# Tuning a minibinder against a Rhododendron TTL3-like protein

The target was inactive TPR repeat-containing thioredoxin TTL3-like isoform X1 from Rhododendron vialii, possibly just one domain of it.

Target sequence: MLLYNVKLVIRARSQGKDLFNSGRFSDACTTYGEGLKYVLSNSVLYCNRAVCWSKLELWDESVEDCNRALKIQPNYTKALLRRAVSNAKLEHWAEAVRDYEILGRKLPGDNEVAESLLRAQVALKRLRLEEFHNANSTGELEEVSSLHRSKAAISSPGGCGGQPRTSKSRRHKNRSIFQQSTFTKVASR

Starting 66-residue binder: SMIEEVEDEIENDGSLTPFERRFLKLLLRVLKAFQGDGDSADKEAKELFSQMEATFEKIEEEFAKQ

Structure prediction before any mutation:
């Protein structure tokens, strides 16, 4: 089981990269997703799929996979950058600023990060001013900004269920070495 | 994390055979390679996986001969 799962992760990364380099981003997303069905959580596969989602302009899906990558590896710079860019595309400026601030501390000499942070900060300020002016001009309701936040995209990529269809190779009755040691506990997870 | 669990097993389980220990060390290196992206990480993982397969065959052979 563990050896087969490692093989599938290796294959998903290689095949996903070939598909991505061929511009077949939807197929690459599917391939990376197949590698993620196994017990080996992998921040790189999530981040690679997030990049594929962003090539398809599916920004919400990109943010979700960045969130999953960052849950496994909180300091993963590539995922932070992808999440910041994707949130900026969604006009989620507060979230984008938060990530760009972290990136600015991790990459203090990076002019593109610094420029992106400034741009996101300006956009956030403009959004908050617009919300204030709209609230004042539409009849004195002090309810804030929900008009601008309620345009959530509904899209969810169809997750496909499905267990790996592994045939049970290696039906050796002498597999007990994985049960005799803590090695078996690691292998069985 | 799985890396920490494998490191703990290598360090603390005195009952590992030499091939079982080698297998866990190879697994640890593959898991660490998976944390990187890029061609060199993928090439390293493929090479280490081939060694894992060979080591696993040795483990099975030892078990069958007991």

The site included a hydrophobic helical face (target L2, L3, V6, V9 and I10), basic residues (target R13, K17 and K78) and a C-terminal stretch around target F183. The binder had three helices. All structures and outcomes here were predicted, and none was measured. Each mutant was compared with the parent sequence, meaning the best design up to that point.

## 1. I59K

Binder I59, in helix 3, had no stable contact with the target. With lysine there, the design ranked worse and could not be placed reliably. The contacts did not explain the loss.

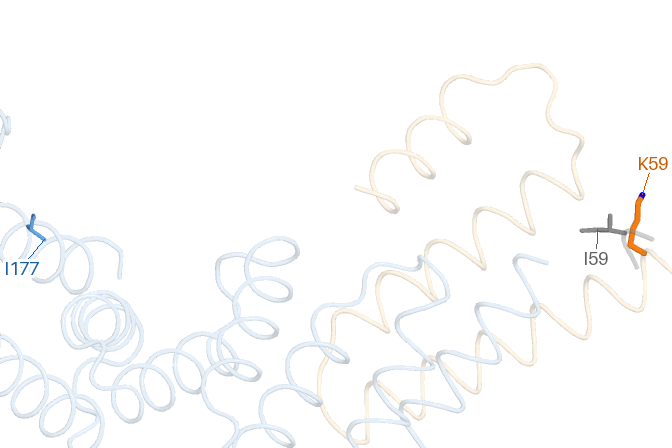
I59K near target I177; close-ups show the old side chain in gray, the new in orange and target residues in blue. Dashes in these pictures mark polar contacts in a single prediction; the text follows the consensus of the predictions, so the two can differ.

## 2. E9K/D37P

Binder E9, in helix 1, grazed target T182, while loop residue D37 hydrogen-bonded to target Y76 and formed a salt bridge with K78. Computed binding went down, leaving the pose uncertain. Losing the salt bridge may have contributed, but neither mutation was tested alone.

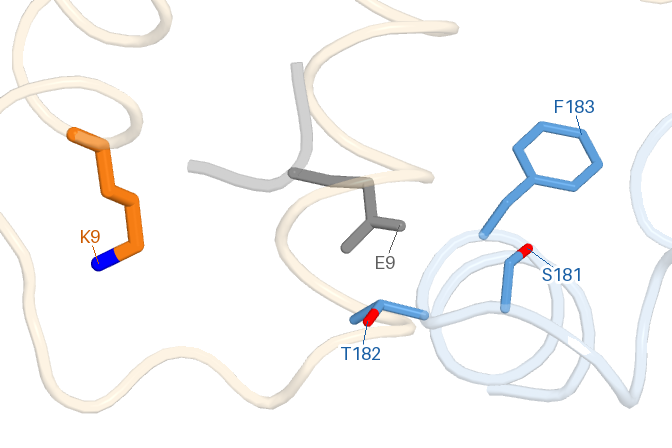
E9K overlaid on the parent's pose, with target S181, T182 and F183.

## 3. I59W

Tryptophan replaced binder I59, which lacked a lasting target contact. This was a predicted loss, without a dependable pose. Since both a charge and a bulky ring fared worse, isoleucine may have supported the binder's own fold.

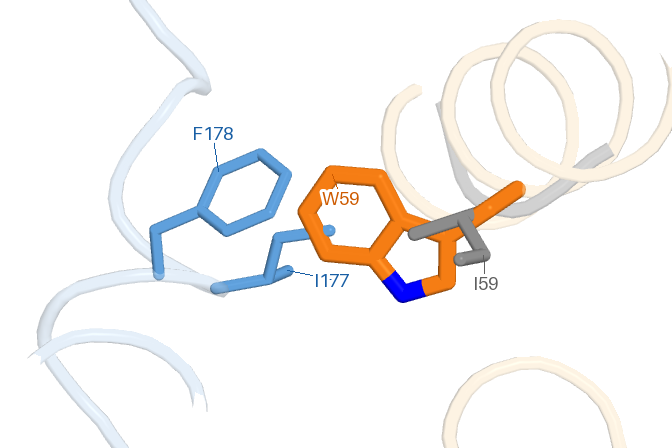
I59W overlaid on the parent's pose, with target I177 and F178.

## 4. K46L

Binder K46, in helix 3, rested against target I10. The leucine mutant ranked worse, and its placement was unclear. Lysine can offer its aliphatic stem while keeping its charge in water, which perhaps suited this spot better.

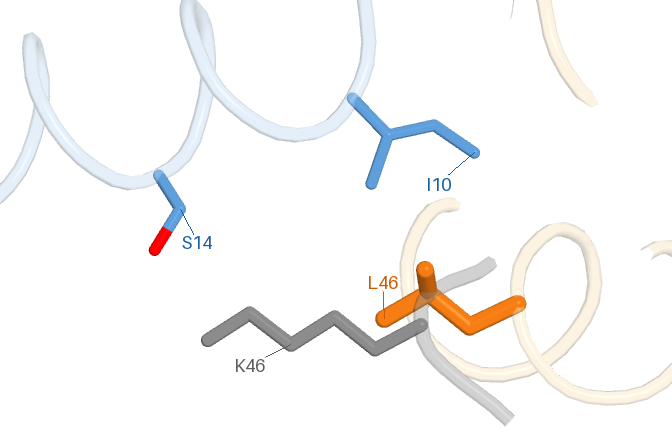
K46L with target I10 and S14.

## 5. L27Y

Binder L27, in helix 2, lay against target L2. Tyrosine brought a predicted gain and joined the parent sequence. Y27 kept target L2 and reached V6, while binder F23 picked up target L2 and binder V30 met target V6. The larger ring probably filled out the hydrophobic face.

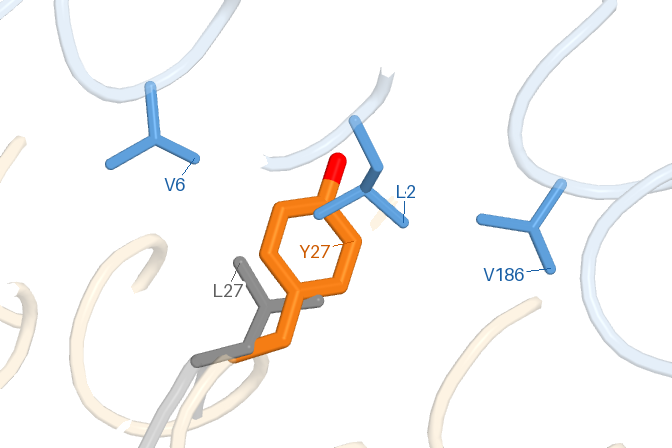
L27Y with target L2, V6 and V186.

## 6. F23I/D42A/F49L

Binder F23, in helix 2, contacted target L2, L3 and F178. In helix 3, D42 formed salt bridges with target R13 and K17, and F49 covered target L3, V6, K7 and I10. Computed binding fell sharply, and no reliable pose emerged. Smaller hydrophobic side chains and the missing charge could each have contributed.

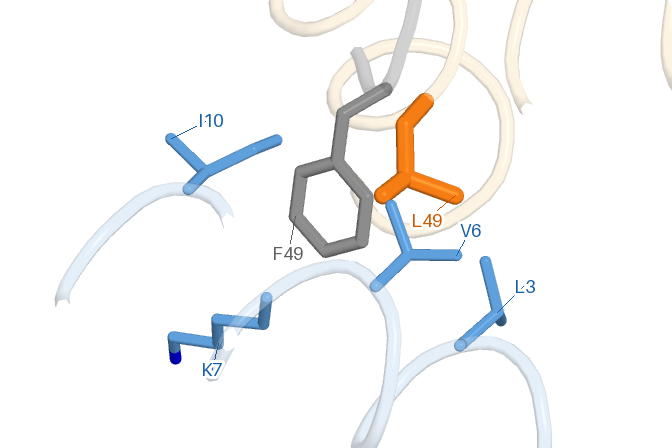
F49L overlaid on the parent's pose, with target L3, V6, K7 and I10.

## 7. M2F/A33L

Binder M2, in helix 1, had no persistent target contact in this parent, and A33, in helix 2, only brushed target R13. The mutant ranked far worse and could not be positioned with confidence. Such sparse contacts offered no explanation.

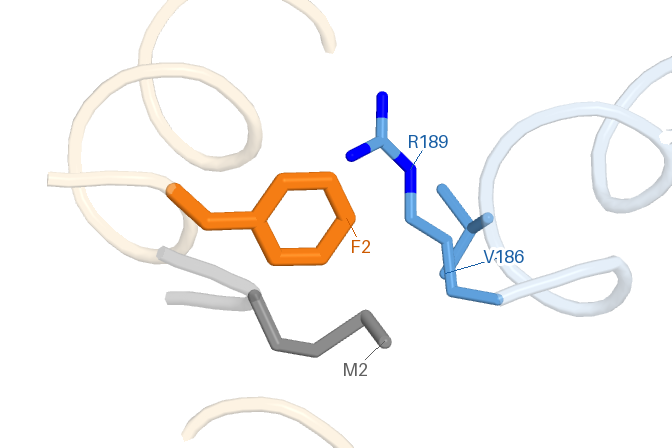
M2F overlaid on the parent's pose, with target V186 and R189.

## 8. L31Q/F63R

Neither binder L31 (helix 2) nor F63 (helix 3) held a stable target contact in the parent. The pair gave a large predicted gain, and both were kept.

Q31 only skimmed target V6 and V39, and R63 found no steady partner, but the pose moved. Binder D13 now met target T182, hydrogen bonds included, while binder E20, F23 and L24 left target F178. The benefit may have come from this repositioning.

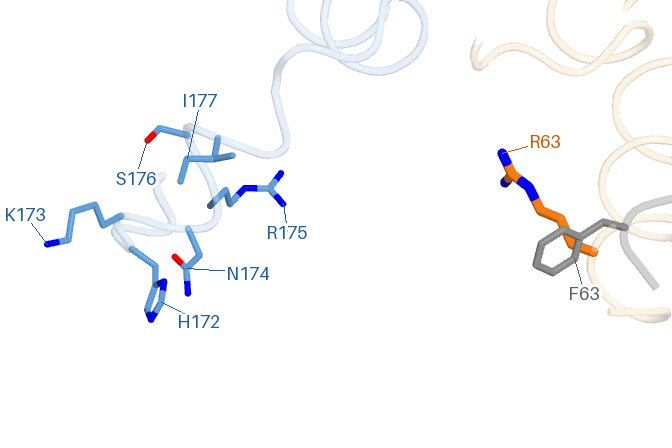
F63R with target H172, K173, N174, R175, S176 and I177.

## 9. D37S

Binder D37 sat against target V44 and paired with K78. Serine sent computed binding steeply down. S37 still hydrogen-bonded to target K78, but neutral serine cannot form a salt bridge, so the charge probably mattered. Elsewhere, binder Q31 gained target L40, while binder D13 loosened its hold on target T182 and Y27 lost target V186.

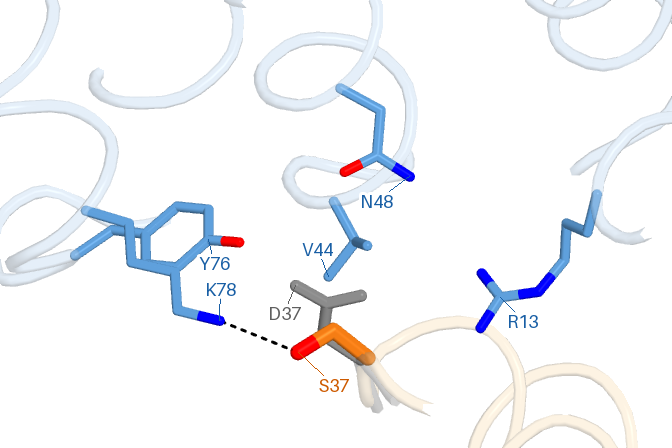
D37S with target R13, V44, N48, Y76 and K78.

## 10. Q31L

This reverted binder Q31, which lightly touched target V6 and V39, while retaining R63. It ranked far worse. L31 made no lasting contact, the pose shifted, and binder D13 lost target T182. Glutamine therefore mattered to the earlier gain, apparently by favoring a different pose.

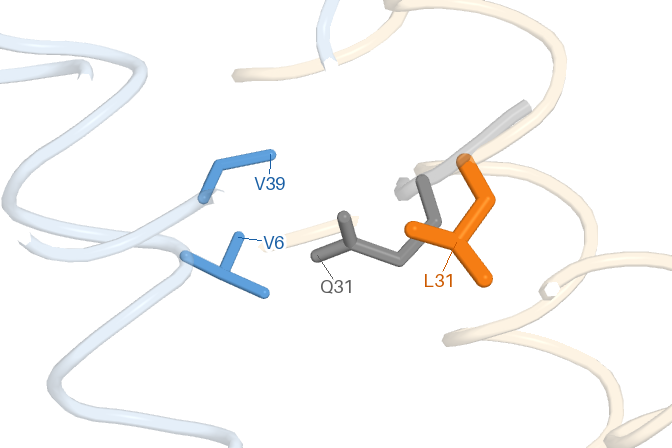
Q31L with target V6 and V39.

## 11. D37K

Lysine replaced binder D37, the partner of target V44 and K78. The predicted loss was large, with no trustworthy pose. A positive charge beside target K78 would likely be repelled, which, like the serine result, argued for an acid here.

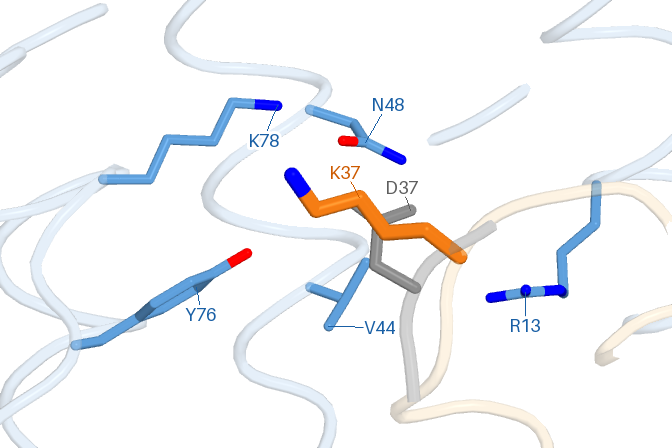
D37K with target R13, V44, N48, Y76 and K78.

## 12. E20D

Binder E20, in helix 2, leaned on target F183. With aspartate, computed binding went down. D20 touched target S188 instead, and binder D13 lost part of its contact with target T182. The charge was unchanged, so the shorter side chain may have fitted less well.

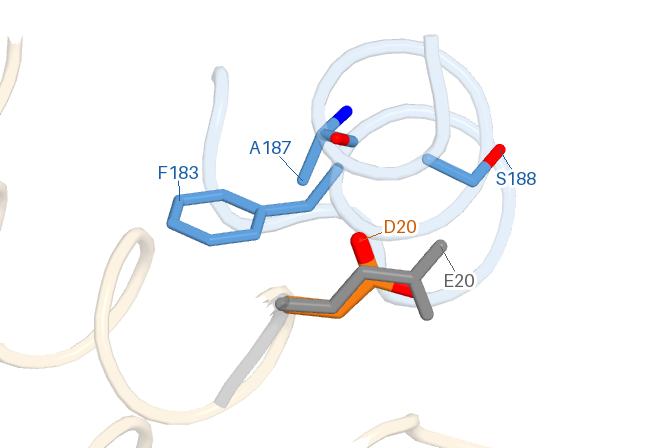
E20D with target F183, A187 and S188.

## 13. Y27F/Q35I/A41F

Binder Y27 contacted target L2, V6 and V186. Q35, in helix 2, grazed target N42, V44 and Q73, and A41, in helix 3, grazed target R13. The combination ranked far worse, and its pose was unresolved. Greasier side chains may have suited the polar neighbors poorly, though no single cause was isolated.

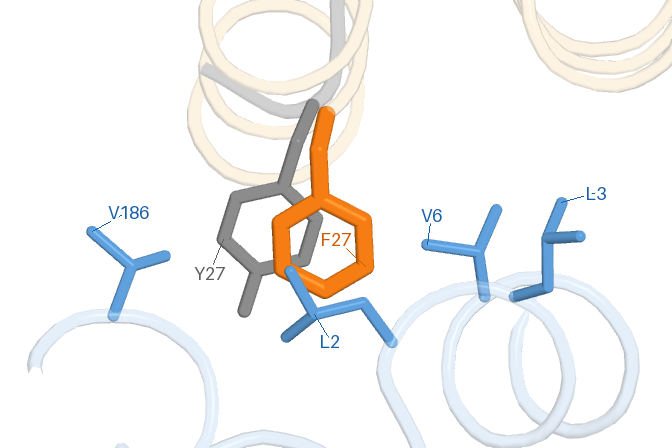
Y27F overlaid on the parent's pose, with target L2, L3, V6 and V186.

## 14. V6Y/E20M/F23Y

Binder V6, in helix 1, made glancing contact with target V186 and R189. Binder E20 touched target F183, and F23 touched target L2, L3 and F183. Computed binding went up, and all three mutations entered the parent sequence.

In a shifted pose, Y6 lay against target L40 and F183, M20 met target S188, and Y23 kept target L2 while hydrogen-bonding to the L3 backbone. Binder E9 and I10 gained target F183, and binder D13 traded target T182 for a hydrogen bond to T184. Better enclosure of F183 plausibly helped, but the credit could not be divided.

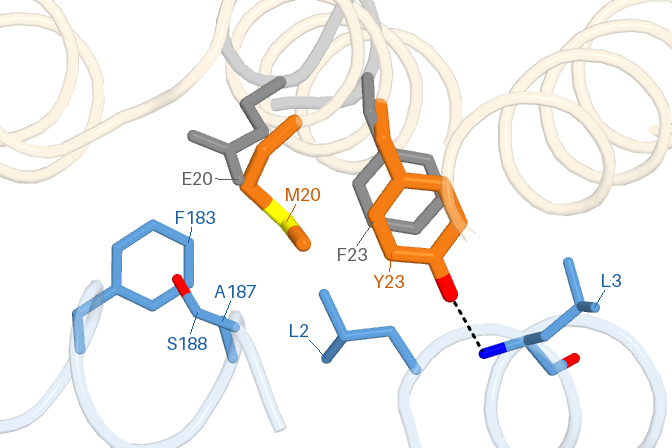
F23Y and E20M with target L2, L3, F183, A187 and S188.

## 15. F34K/D42G

Binder F34, in helix 2, nestled against target V9, I10 and R13, with backbone hydrogen bonds to R13 and N42. Binder D42 paired with target R13 and K17. A large predicted loss followed, with no convincing pose. Swapping a ring for a positive charge and removing an acid probably suited this basic patch badly, and glycine may also have weakened helix 3.

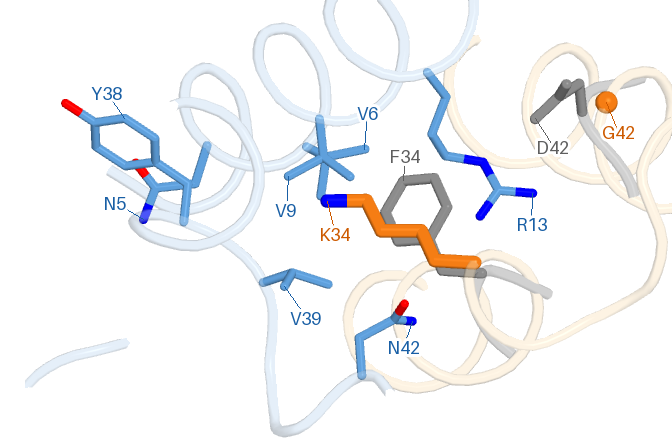
F34K and D42G overlaid on the parent's pose, with target N5, V6, V9, R13, Y38, V39 and N42.

## 16. Y6M/Y27F/A45Y

Binder Y6 contacted target L40 and F183, Y27 contacted target L2, V6 and F183, and A45, in helix 3, touched target I10. This mutant ranked far worse.

M6 and F27 kept those partners and added target F178, while Y45 kept target I10 and hydrogen-bonded to R13. However, binder F34 lost its packing against target R13, and D42 lost its salt bridge to target K17. Y45 may have crowded that patch, although the other mutations could also have been responsible.

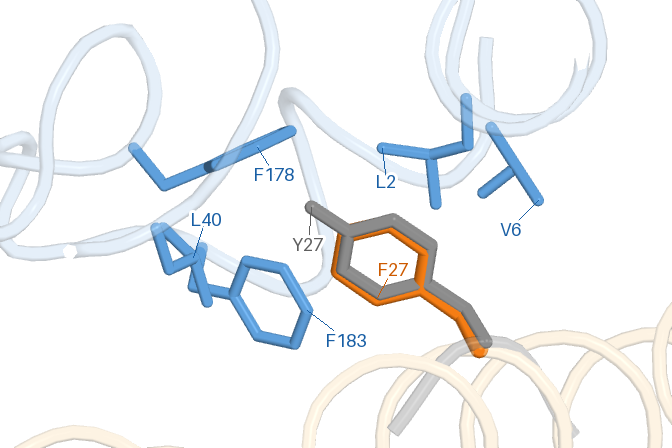
Y27F with target L2, V6, L40, F178 and F183.

## The resulting design

Mutant 14 was the best overall, carrying V6Y/E20M/F23Y/L27Y/L31Q/F63R. It ranked far better than the start and had a confidently predicted interface.

Final sequence: SMIEEYEDEIENDGSLTPFMRRYLKLYLRVQKAFQGDGDSADKEAKELFSQMEATFEKIEEERAKQ

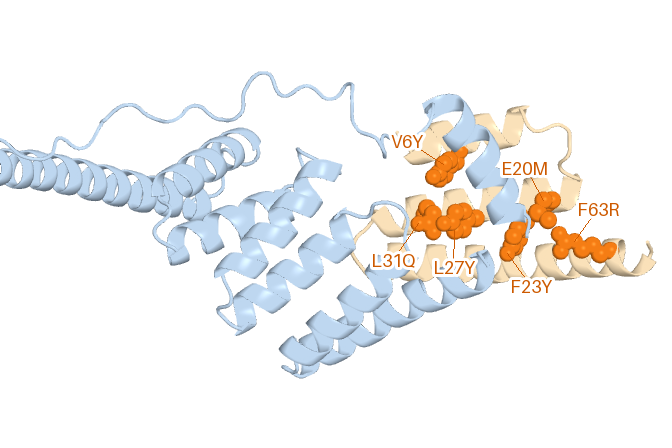
The final complex, with the target in pale blue, the binder in pale orange and side chains that differ from the start as orange spheres.

## What this target wants

The predictions favored aromatic cover for the target's hydrophobic face, supplied by binder Y23, Y27, F34 and F49. Of these, only Y27 was tested alone. On the basic patch, they favored acids: binder D37 against target K78 and, with less direct evidence, D42 against target R13 and K17.

Polar Q31 was strongly preferred to leucine, and in the final model it hydrogen-bonded to the backbone of target L40. Binder Y6, E9 and I10 gathered around target F183, while binder E9 and D13 hydrogen-bonded to target T184.

The predictions argued against removing or reversing the charge at binder 37, shortening E20 to aspartate, or putting leucine at 46 or lysine or tryptophan at 59. Combinations that shrank the aromatic anchors or added bulk near target R13 also ranked far worse, even when they made new contacts.